Client: A lysine on a helix sits amid the site I am looking at, on a DUF4276 family protein from Bacillota. My binder is a nanobody.

The target sequence is: MSKNIYHFFVEGEGERAIINTLKTDFQCIQAGKVDVFNVIQNKLNKNILMKLKPGTIVILVFDTDKDETDILDYNLHFLKKQSNVKKVIIIPEVKNLEDELVRSCNIANVKELMKSKSNSEYKSDLAKCKNLKQVLINHHFDINSFWNQNPKGAFTKYKNDSNLIKK

The starting nanobody is: QVQLVESGGGSVQAGGSLRLSCAASGVTEDLFEMGWFRQAPGKQREFVAAIILSSGRTYYADSVKGRFTITRDNAKNTMYLQMDSLKPEDTAVYYCNAATPQQVPEEDQYWGQGTQVTVSS

Consultant: That is target K80, with L76 and H77 close by. Numbering runs sequentially along each chain, without an antibody scheme. Every structure and outcome here is computed, so the effects are plausible but unconfirmed by measurement.

Client: What does S54D do in the binder's CDR2?

Consultant: It is predicted to be strongly deleterious. The serine hydrogen-bonds to target K157, while the variant has no reliable pose. Aspartate might suit a lysine, but nearby target D73 may repel it.

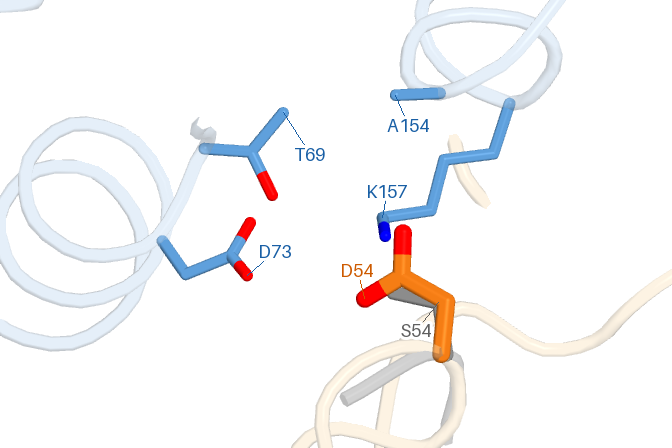
S54D overlaid on the earlier pose near target D73 and K157, with the old side chain gray, the new one orange and target residues blue. The close-ups each come from a single predicted structure, whose polar contacts are dashed; a bond that most other predictions lack is treated as absent in the text.

Client: And Q109Y, in CDR3?

Consultant: It underperforms badly in silico. The glutamine only grazes target K80, and with tyrosine the model finds no dependable arrangement. So slight a contact does not explain the loss.

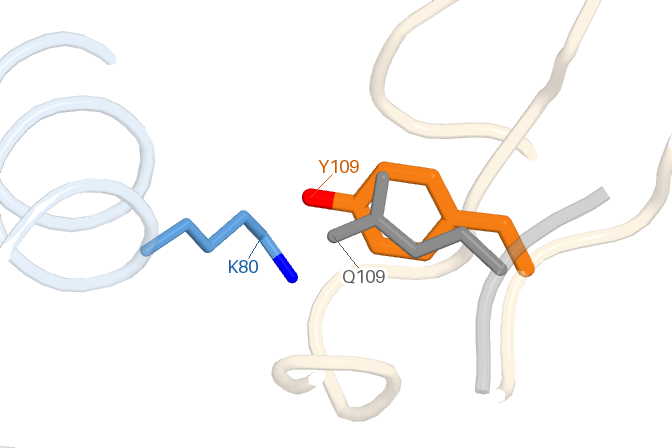
Q109Y beside target K80.

Client: How about F32D, in CDR1?

Consultant: The modelled interaction gets much weaker. The phenylalanine rests against target D73, L76, K80, K157 and Y158, and the variant cannot be placed with confidence. Aspartate probably gives up that nonpolar cover while putting like charges together at target D73.

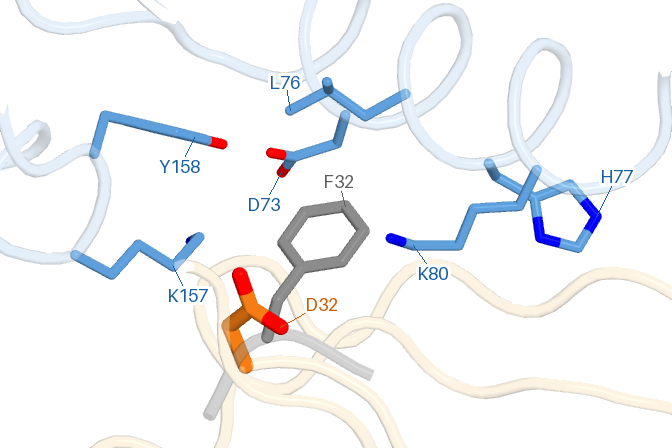
F32D overlaid on the earlier pose among target D73, L76, K80 and Y158.

Client: What happens with Y59S, in CDR2?

Consultant: It is far inferior by the score. The tyrosine lies against target Y74 and H77 and hydrogen-bonds to the backbone of Y74. Serine yields no trustworthy pose, presumably being too short for either job.

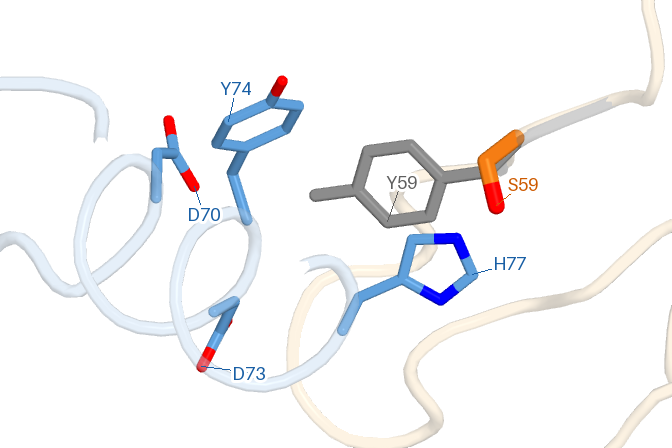
Y59S overlaid on the earlier pose near target Y74 and H77.

Client: And the trial with F32Y?

Consultant: It underperforms in silico, and its pose is uncertain. The only addition is a hydroxyl, which may be hard to accommodate where the ring meets target L76 and its neighbours.

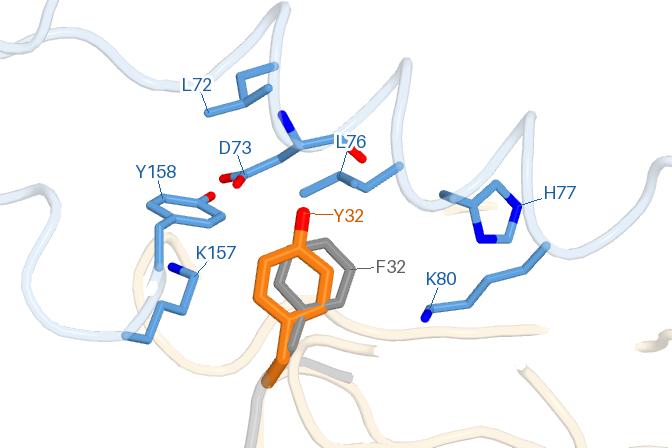
F32Y overlaid on the earlier pose near target D73, L76 and Y158.

Client: What about F32L?

Consultant: The modelled interaction gets much stronger, and this becomes the baseline. Leucine keeps target D73 and L76 but lets go of K80, K157 and Y158. Binder S54 gains a hydrogen bond to target D73, while binder R57 loses its salt bridge to target D70. A smaller nonpolar group may let these loops settle better.

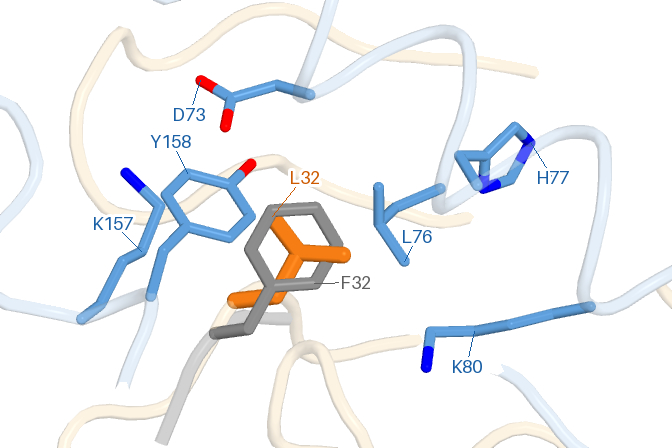
F32L among target D73, L76, K80 and Y158.

Client: How does T100A fare, in CDR3?

Consultant: It is predicted to be highly deleterious, with no settled pose. The threonine hydrogen-bonds to target K80 through its backbone, which alanine also has. I infer that the branched side chain helps shape the loop.

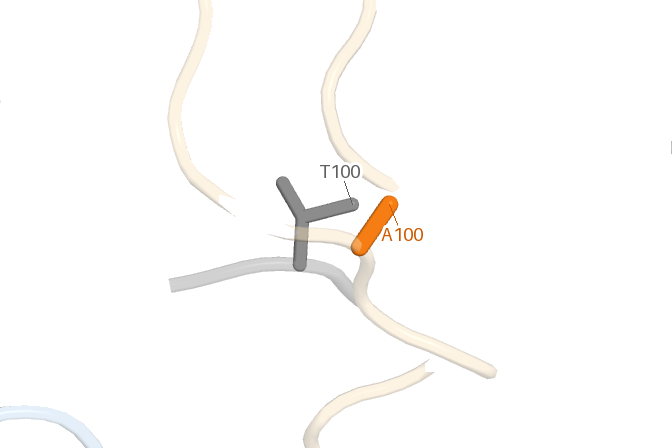
T100A overlaid on the earlier pose, with no target residue close enough to draw.

Client: And P101I, next door?

Consultant: It outperforms the baseline in silico and is carried forward. Proline touches target L76, K157 and Y158. Isoleucine keeps L76 and the backbone hydrogen bond to target K80, but trades the others for V88 and I90 on the target's strands, a likely match for its greasy side chain. Binder S54 also shifts from target D73 to K157 and Y158, and binder L32 from D73 to K80, while binder Q102 leaves target I90.

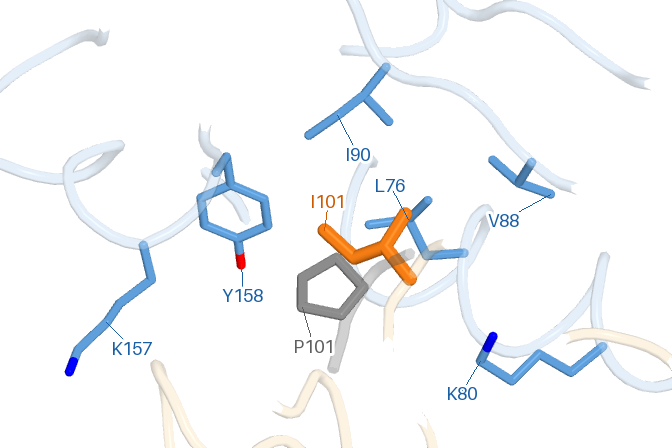
P101I near target L76, K80, V88 and I90.

Client: What does P105R do, further along CDR3?

Consultant: The result is far inferior by the score. Both residues touch target K86, but binder Q102 loses its backbone-to-backbone hydrogen bond with target V88. Proline may hold the loop in register, and arginine also brings positive charge beside a lysine.

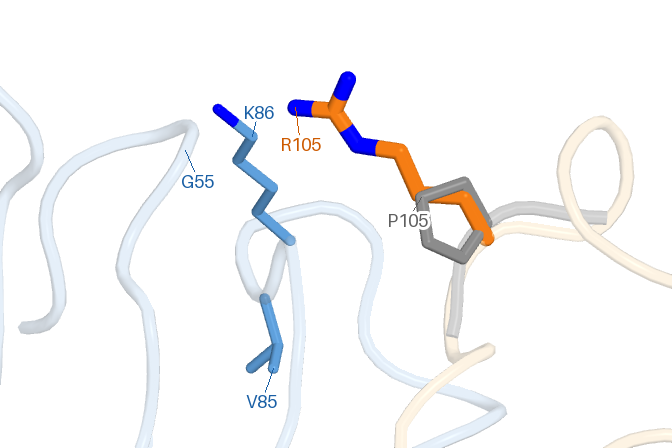
P105R near target V85 and K86.

Client: How about S55D+A99Q, in CDR2 and CDR3?

Consultant: Together they make the modelled interaction much weaker, leaving no credible pose. Binder S55 hydrogen-bonds to target D73, which could repel an aspartate. Binder A99 sits against target K80, where glutamine could be crowded. The trial cannot apportion the blame.

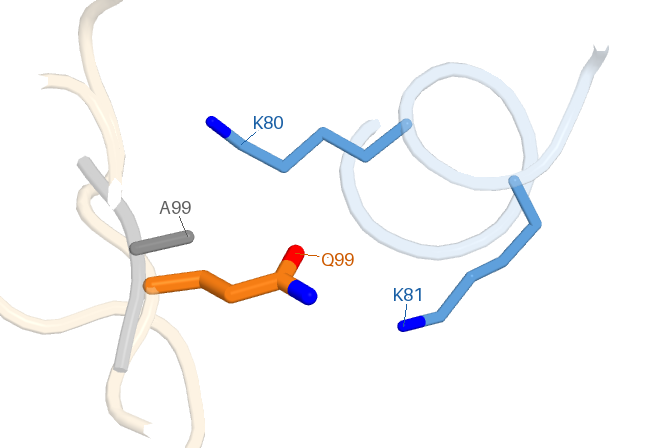
The A99Q edit beside target K80 and K81.

Client: And V104I, in CDR3?

Consultant: It underperforms by a wide margin in silico. Valine nestles against target K80, V85 and K87, whereas isoleucine touches K80 and V88. Further off, binder S54 and S55 lose their hydrogen bonds to target Y158 and D73, though S54 gains one to K157. The extra carbon seems to nudge the whole binder.

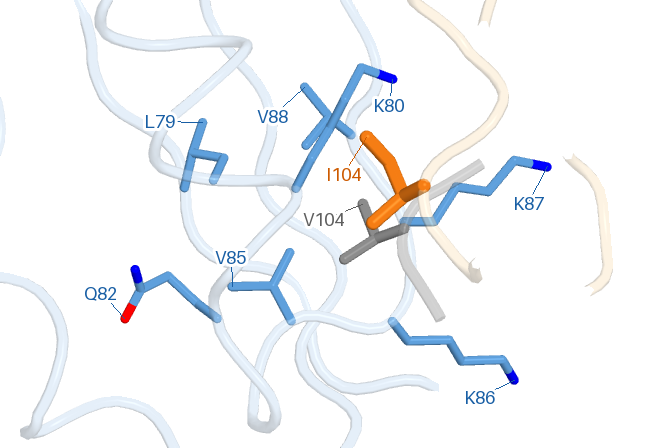
V104I among target K80, V85, K87 and V88.

Client: What about L32F+Q109R?

Consultant: The pair is superior by the score and becomes the baseline. The restored phenylalanine touches target L76 and K80, just as leucine does. Arginine hydrogen-bonds to the backbone of target K80, where glutamine has no lasting contact. Binder E33 gains packing on target H77, and binder I101 loses target V88. Arginine's reach is an appealing explanation, but neither edit is isolated on this baseline.

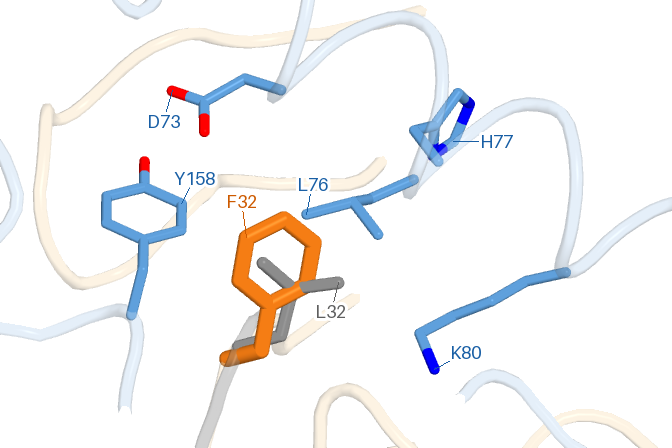
The L32F edit near target L76, H77 and K80.

Client: What does D30N do, in CDR1?

Consultant: It is predicted to be neutral, so the baseline keeps aspartate. The salt bridge to target K159 fades to a glancing touch, while binder I101 regains target V88 and binder F32 loses target K80. That bridge may contribute little, or the shifts may cancel.

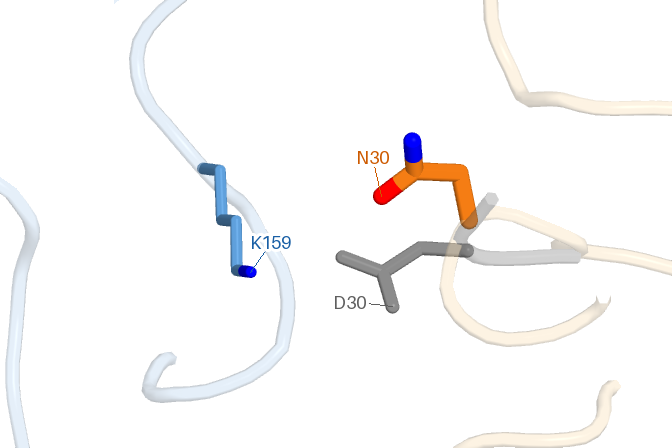
D30N beside target K159.

Client: And Y59K?

Consultant: The modelled interaction gets far weaker, and the pose is unreliable. Lysine has length but no flat ring to lay against target Y74 and H77. As with serine, losing the ring and its well-placed hydroxyl is the likely cost.

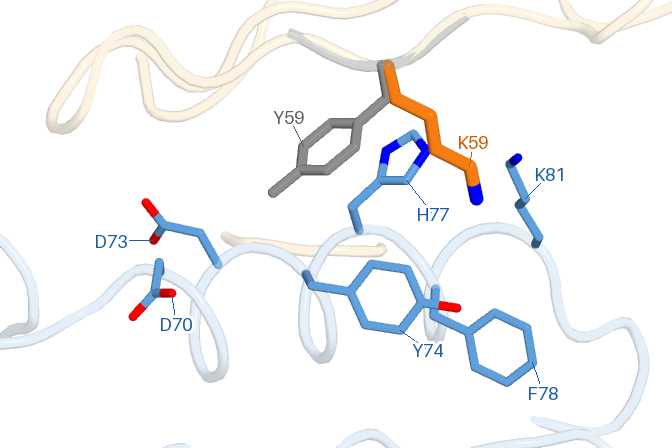
Y59K overlaid on the earlier pose near target Y74, H77 and K81.

Client: How does V104L fare?

Consultant: It is predicted to be severely deleterious. Valine now contacts target K80, V85, K87 and V88, while leucine gives no convincing pose. Taken with isoleucine, this suggests little room for an extra carbon.

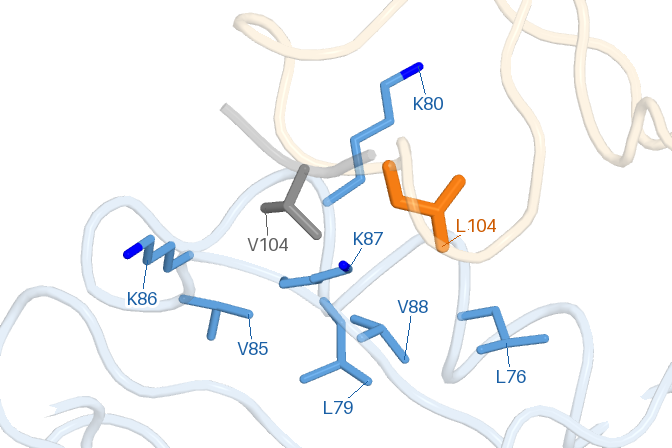
V104L among target K80, V85, K87 and V88.

Client: Which design comes out best overall?

Consultant: The one carrying P101I+Q109R, with position 32 back at phenylalanine. It far outperforms the start in silico, and its predicted interface is confident.

Its sequence is: QVQLVESGGGSVQAGGSLRLSCAASGVTEDLFEMGWFRQAPGKQREFVAAIILSSGRTYYADSVKGRFTITRDNAKNTMYLQMDSLKPEDTAVYYCNAATIQQVPEEDRYWGQGTQVTVSS

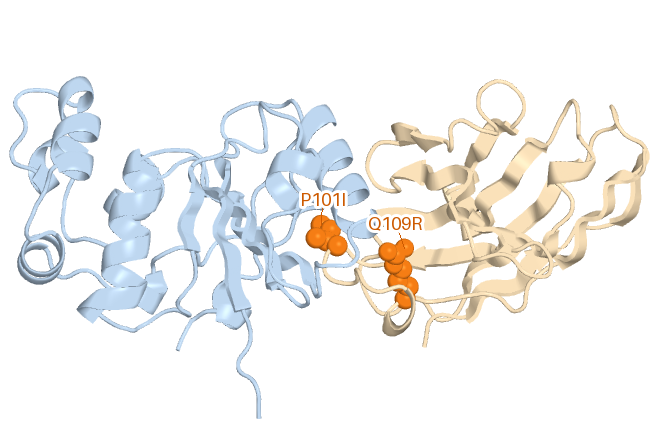
The whole final complex, with the target pale blue, the binder pale orange and side chains that differ from the start as orange spheres.

Client: So what does this target want from a binder?

Consultant: The predictions favor a CDR3 wrapped around target K80, with backbone hydrogen bonds from binder T100, I101 and Q103, and Q102 paired with the target's strand at V88. In that loop they favor isoleucine at 101 against target L76 and I90, compact valine at 104, and keeping T100 and P105. Arginine at 109 fits, though its support comes only from a paired edit.

Binder position 32 does best with a nonpolar side chain over target L76, leucine or phenylalanine depending on the surrounding edits. They favor tyrosine at 59 against target Y74 and H77, and small serines at 54 and 55, while the charge at 30 appears dispensable. They disfavor new acidic side chains near target D73, tyrosine at 32 or 109, and added bulk at 104.